# Design review: an antibody Fv against a Vibrio cupredoxin-like protein

The target was an EfeO-type cupredoxin-like domain-containing protein from Vibrio. Every structure and binding outcome here came from computation, and none was measured.

Target sequence: MVNWAKQWAVIALLMASGVAQANIHQWKETEYQTYSDKTHVKFKLINKFSKTAPFYVRIDDKKFPNKLMLSPDQEIELDITFDTPPGITSVKHVCTLMITGEENDYETCTKLTFKRY

Starting design: VH: DVQLQESGPSLVKPSQTLSLTCSVTGDSSSIDFWSWIRKFPGNRLEYMGYVDSDGDAGYNPSLKSRISITRDTSKNQYYLDLNSVTTEDTATYYCANGDLDYWGQGTLVTVSA VL: DIVLTQSPATLSVTPGNSVSLSCRASQSVSNFLHWYQQKSHESPRLLIKAVSELMSGIPSRFSGSGSGTDFTLSINSVETEDFGMYFCQQSDIRHTTFGGGTKLEIK

Numbering runs sequentially along each chain, and VH and VL mark the binder's residues.

The starting Fv sat across the target's Lys62 to Lys67 stretch. VH Phe33 lay against target Lys63, Phe64 and Pro65, while VH Tyr50 touched Pro65 and hydrogen-bonded to Lys62 and the Lys63 backbone. VH Asp54 and Asp99 formed salt bridges with target Lys63 and Lys67, respectively. The VL Ser91 backbone hydrogen-bonded to target Asn66, VL Phe32 covered target Leu68, Ile76 and Leu78, and VL Ile93 met target Val57 and Ile80.

Each mutant was made from, and compared with, the working design, meaning the best so far.

## CDR-L3 and the centre of the site

With VL Ser91Thr + Ile93Asp + Arg94Pro, the predicted interaction with the target benefited. VL Thr91 rested against target Asn66 in place of the backbone hydrogen bond, and VL Asp93 gave up isoleucine's hydrophobic contacts. VL Pro94 settled against target Lys62 and Phe64, where arginine had made little contact. Removing a positive charge near lysines may have helped.

The pose also shifted: VH Asp32 and Phe33 reached target Tyr56 and VH Asp56 paired with target Lys63, while VH hydrogen bonds to target Lys62 were lost. This became the working design.

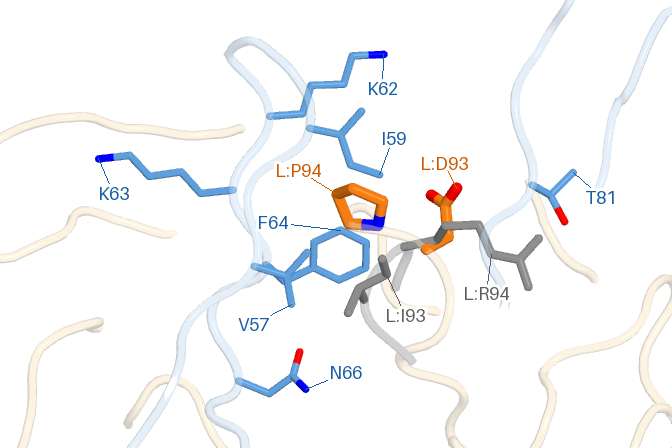
VL Arg94Pro + Ile93Asp near target Lys62, Phe64 and Asn66, with old side chains gray, new ones orange and target residues blue. Dashes in these pictures mark polar contacts in a single prediction; only those that persist from model to model count as bonds in the text.

For VL Asp92Glu + Asp93Ile + Pro94Arg, predicted binding worsened sharply. The mutant could not be placed reliably and was dropped. Losing the proline's fit against target Lys62 and Phe64 was one possible cause.

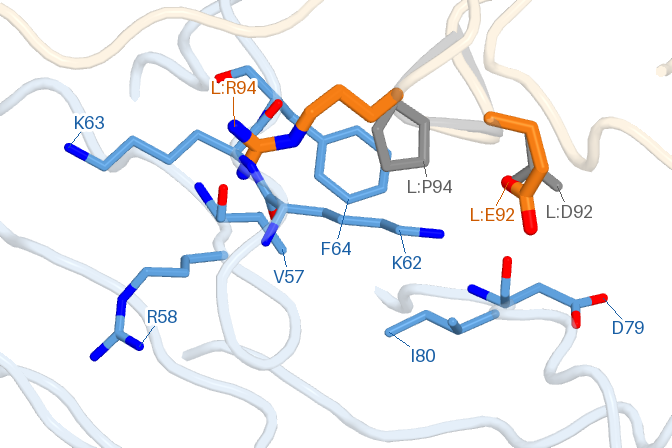
VL Pro94Arg + Asp92Glu, overlaid on the earlier pose near target Lys62, Phe64 and Asp79.

With VH Asp32Leu + VL Met55Glu + Thr91Ser + Pro94Phe, the modelled association seemed to deteriorate. VH Leu32 kept contact with target Tyr56 and reached Ile99, but lost aspartate's hydrogen bond to Tyr56. VL Ser91 and Phe94 kept their predecessors' partners, and VL position 55 stayed off the interface. These contacts did not single out a cause, and nothing was kept.

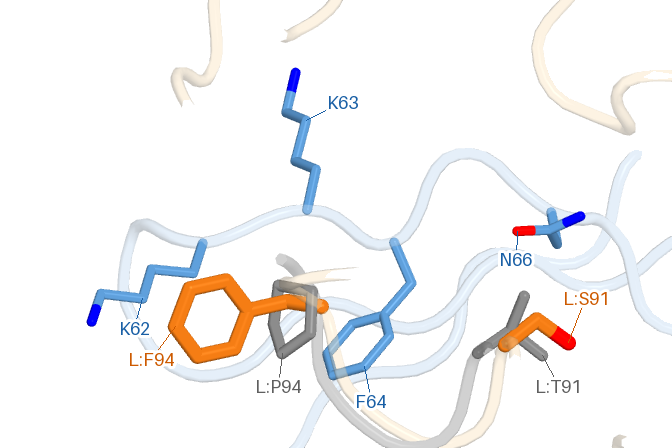
VL Pro94Phe + Thr91Ser beside target Lys62, Phe64 and Asn66.

The mutant carrying VH Asp32Glu + Tyr50Phe + Gly98Leu fell far short of the working design in predicted binding. Its placement was uncertain. VH Gly98 had just brushed target Pro65 and Asn66, so a leucine may have crowded that loop.

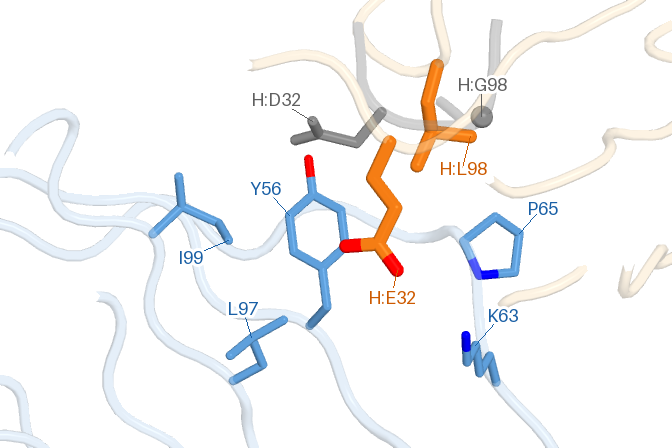
VH Asp32Glu + Gly98Leu with target Tyr56, Pro65 and Ile99.

The computed interaction between the target and the VL Thr91Ala + Pro94Phe mutant suffered badly. No dependable pose emerged. VL Phe94 had been accommodated earlier alongside Ser91, which cast some suspicion on alanine's smaller surface against target Asn66, although those mutants also differed elsewhere.

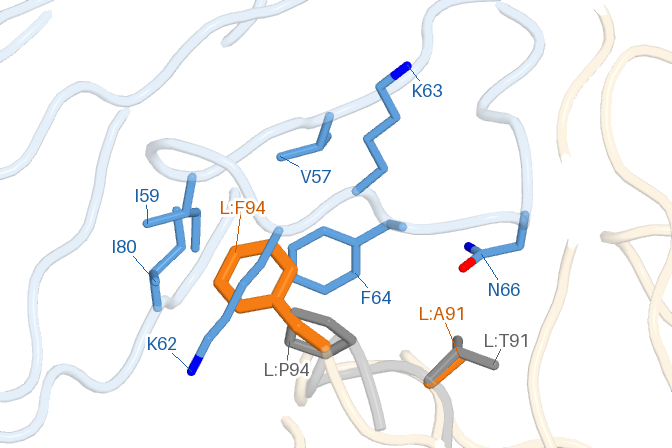
VL Pro94Phe + Thr91Ala, superposed on the earlier pose near target Lys62, Phe64 and Asn66.

## The CDR-L1 and CDR-H1 flanks

For VL Phe32Leu + Asp92Ser, predicted binding improved. VL Leu32 met target Leu68, whereas phenylalanine had lain against Ile76 and Leu78. VL Ser92, like the aspartate, only grazed target Phe64 and Asp79, but its neutrality may have eased repulsion from the latter. VL Ser28 gained contact with target Asp79, and VH Asp32 lost its hydrogen bond to target Tyr56. Both changes were carried forward.

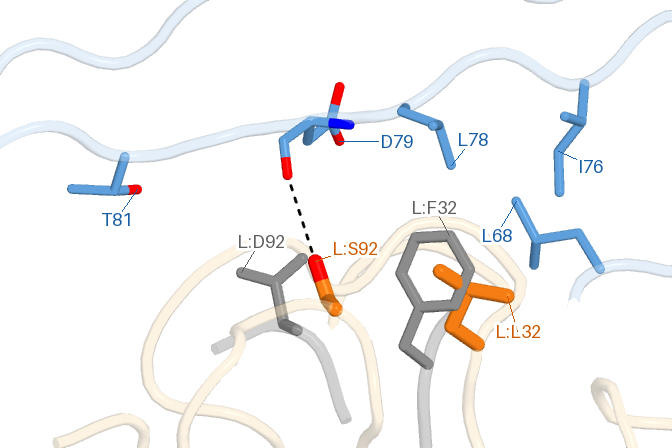
VL Phe32Leu + Asp92Ser near target Leu68, Ile76, Leu78 and Asp79.

With VH Asp32Tyr + Asp54Pro + VL Leu32Phe + Glu53Thr, the modelled association seemed to improve. VH Asp32 had been touching target Met1 and Val2, whereas tyrosine lay against Tyr56, Leu97 and Ile99, a largely hydrophobic patch suited to an aromatic ring.

That gain plausibly outweighed the losses. VH Pro54 gave up a salt bridge to target Lys63, the restored VL Phe32 only skimmed target Leu78 and Asp79, and VL Gln27 and Ser28 lost hydrogen bonds. VL position 53 made no lasting contact either way. This mutant became the working design.

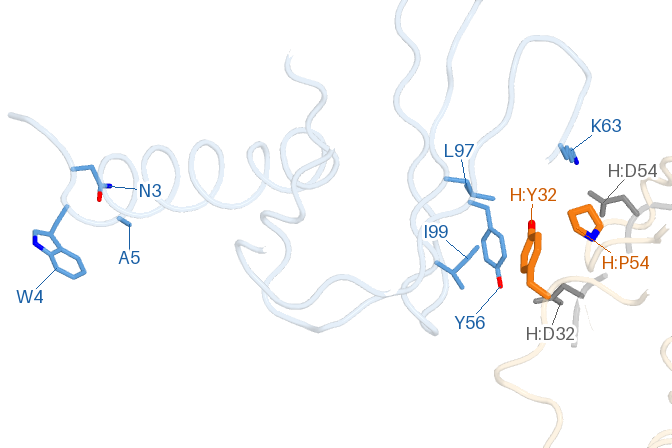
VH Asp32Tyr + Asp54Pro with target Tyr56, Lys63, Leu97 and Ile99.

## CDR-H3 and target Lys67

The mutant carrying VH Gly98Asn + Asp99Ser + VL Phe32Tyr + Pro94Leu greatly underperformed the working design in predicted binding. It could not be positioned with confidence. VH Asp99 had held target Lys67 by both a salt bridge and a backbone hydrogen bond, and serine could not supply the charge, though the other changes may also have hurt.

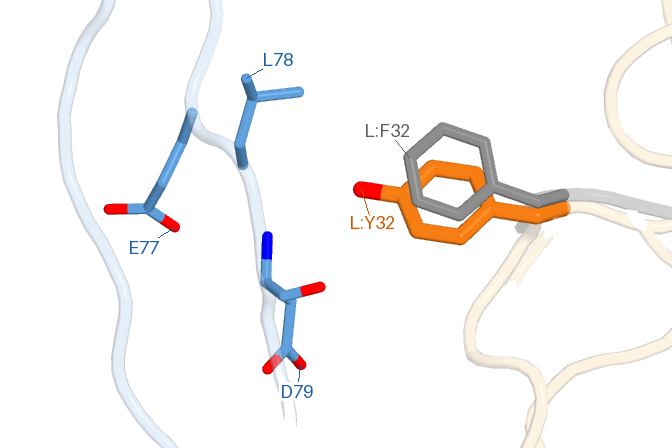
VL Phe32Tyr, overlaid on the earlier pose beside target Glu77, Leu78 and Asp79.

The predicted interaction between the target and the VH Asp99Thr + VL Ser30His mutant suffered heavily. The pose was unresolved. Since VL Ser30 had only grazed target Asp79, losing the charge pair with target Lys67 was the likelier explanation.

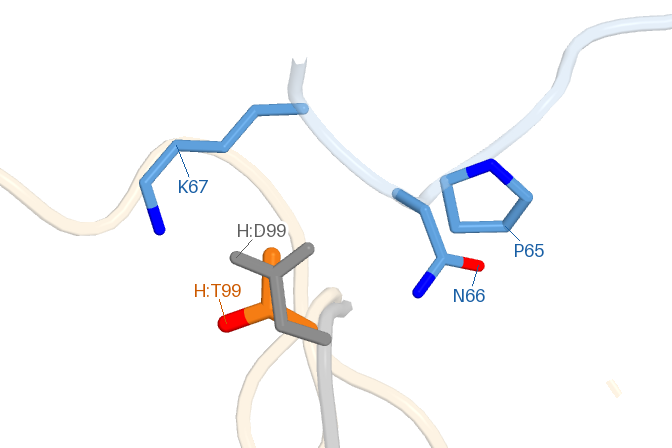
VH Asp99Thr, placed on the earlier pose near target Pro65, Asn66 and Lys67.

## CDR-L3 and the VH contacts at target Tyr56 and Lys63

For VH Asp56Asn + VL Thr91Ser + Asp93Ile + Thr96Ser, computed binding worsened greatly. No trustworthy pose was available to explain it. The changes neutralized a salt-bridge partner of target Lys63 and trimmed the side chain against target Asn66, either of which could have mattered.

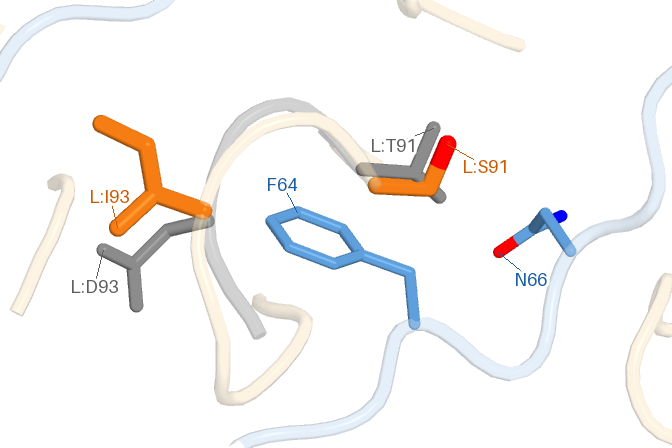
VL Thr91Ser + Asp93Ile, superposed on the earlier pose beside target Phe64 and Asn66.

With VH Tyr32Asn + VL Asp93Pro, the modelled association seemed to deteriorate severely. The pose shifted, and VL Pro93 made fuller contact with target Phe64. VH Asn32, however, hardly reached target Tyr56 and lost Leu97 and Ile99, consistent with the ring mattering on that patch.

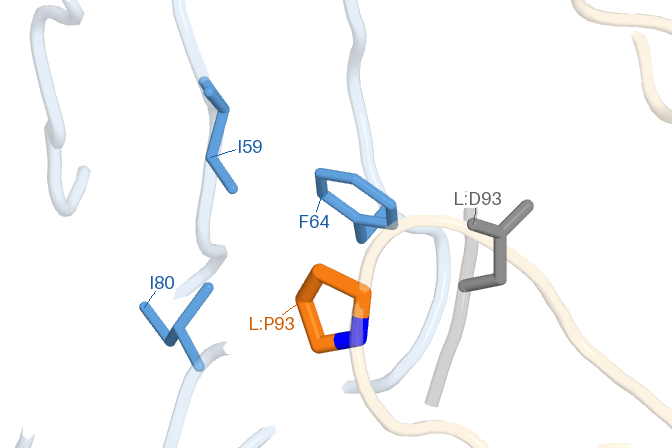
VL Asp93Pro among target Ile59, Phe64 and Ile80.

The mutant carrying VH Tyr32Asp + Asp56Asn + VL Thr91Ala + Asp93Val trailed far behind the working design in predicted binding. In a shifted pose, VL Val93 met target Val57, Asn66 and Leu68, VL Phe32 gained hydrophobic contacts, and the VL Ala91 backbone hydrogen-bonded to target Asn66. But VH Asp32 left the target, and VH positions 52 and 56 lost their salt bridges to target Lys63. The VL gains apparently could not compensate.

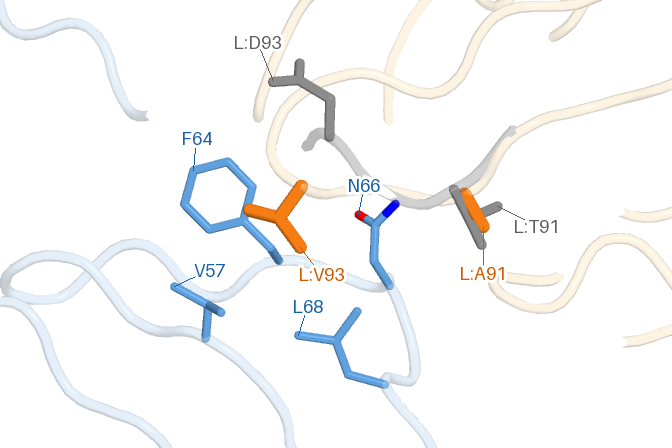
VL Asp93Val + Thr91Ala near target Val57, Asn66 and Leu68, with the old binder overlaid on the new pose.

## The VH cluster around target Lys63 and Pro65

The computed interaction between the target and the VH Tyr50Glu + Asp56Lys mutant suffered greatly. Its placement was unreliable. The changes removed a ring from target Lys63 and Pro65 and turned an acidic partner of Lys63 positive, probably replacing attraction with repulsion.

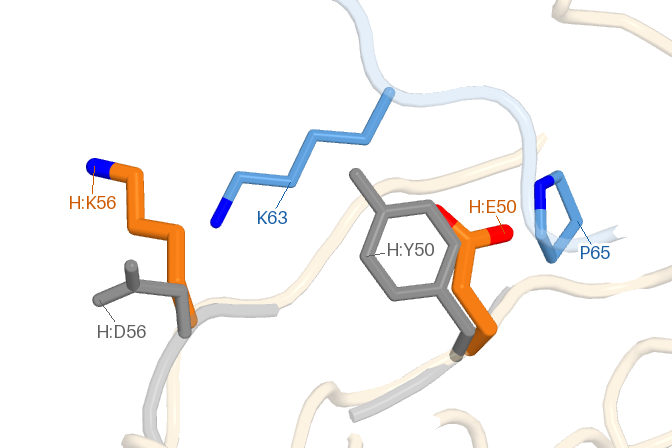
VH Tyr50Glu + Asp56Lys beside target Lys63 and Pro65.

For VH Phe33Glu + Tyr50Phe + Asp52Trp + VL Ser30Arg, predicted binding worsened steeply. No convincing pose was found. VH Phe33 had covered target Tyr56, Lys63 and Pro65, and VH Asp52 had paired with that lysine, so both shape and charge complementarity were probably damaged.

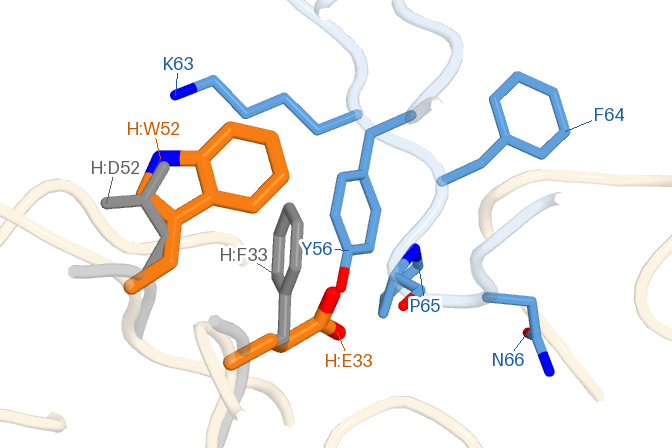
VH Phe33Glu + Asp52Trp, overlaid on the earlier pose near target Tyr56, Lys63 and Pro65.

With VH Tyr50Leu + VL Thr91Ser, the modelled association seemed to deteriorate sharply. The pose was left in doubt. Leucine lacked the flat face that tyrosine had offered target Lys63 and Pro65, though the methyl group lost beside target Asn66 may have contributed.

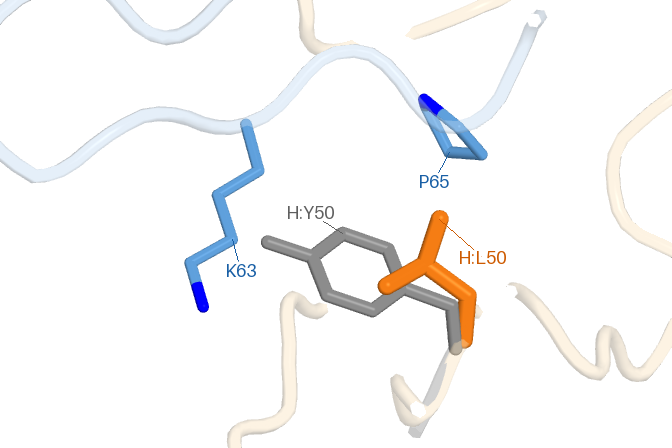
VH Tyr50Leu, placed on the earlier pose beside target Lys63 and Pro65.

The mutant carrying VH Phe33Leu + VL Ser30Leu fell far below the working design in predicted binding. It had no well-defined pose. Given VL Ser30's marginal contact, the result suggested that VH position 33 needed its ring as well as hydrophobicity.

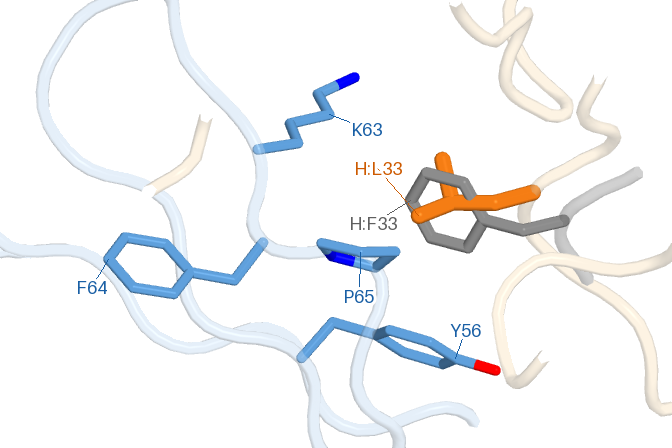
VH Phe33Leu with target Tyr56, Lys63, Phe64 and Pro65.

## The whole interface

The best design combined VH Asp32Tyr + Asp54Pro with VL Glu53Thr + Ser91Thr + Asp92Ser + Ile93Asp + Arg94Pro. Its predicted binding was far better than the starting design's, and its interface was modelled with moderate confidence.

Final design: VH: DVQLQESGPSLVKPSQTLSLTCSVTGDSSSIYFWSWIRKFPGNRLEYMGYVDSPGDAGYNPSLKSRISITRDTSKNQYYLDLNSVTTEDTATYYCANGDLDYWGQGTLVTVSA VL: DIVLTQSPATLSVTPGNSVSLSCRASQSVSNFLHWYQQKSHESPRLLIKAVSTLMSGIPSRFSGSGSGTDFTLSINSVETEDFGMYFCQQTSDPHTTFGGGTKLEIK

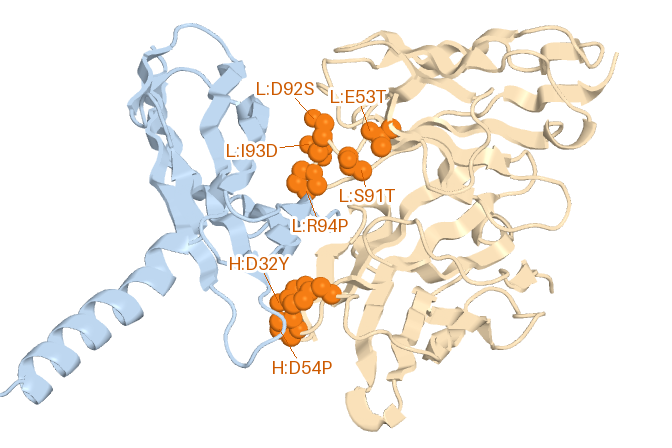
The final complex, with the target pale blue, the binder pale orange and side chains that differ from the start as orange spheres.

Because changes always came in groups, each position's role remained an inference. The predictions favored aromatic rings on the target's nonpolar surfaces: VH Tyr32 against target Tyr56, Leu97 and Ile99, and VH Phe33 and Tyr50 around target Lys63 and Pro65. They also favored acids facing the target's lysines, with VH Asp52 and Asp56 at Lys63 and VH Asp99 at Lys67. In CDR-L3 they preferred compact side chains, VL Thr91 against target Asn66 and VL Pro94 against target Lys62 and Phe64. VH Lys64 remained near the like-charged target Lys62 and was never varied.

The predictions argued against removing those rings, neutralizing or reversing those acids, enlarging VH Gly98, shrinking VL Thr91, replacing VL Pro94, or gaining hydrophobic VL contacts at the expense of the VH cluster.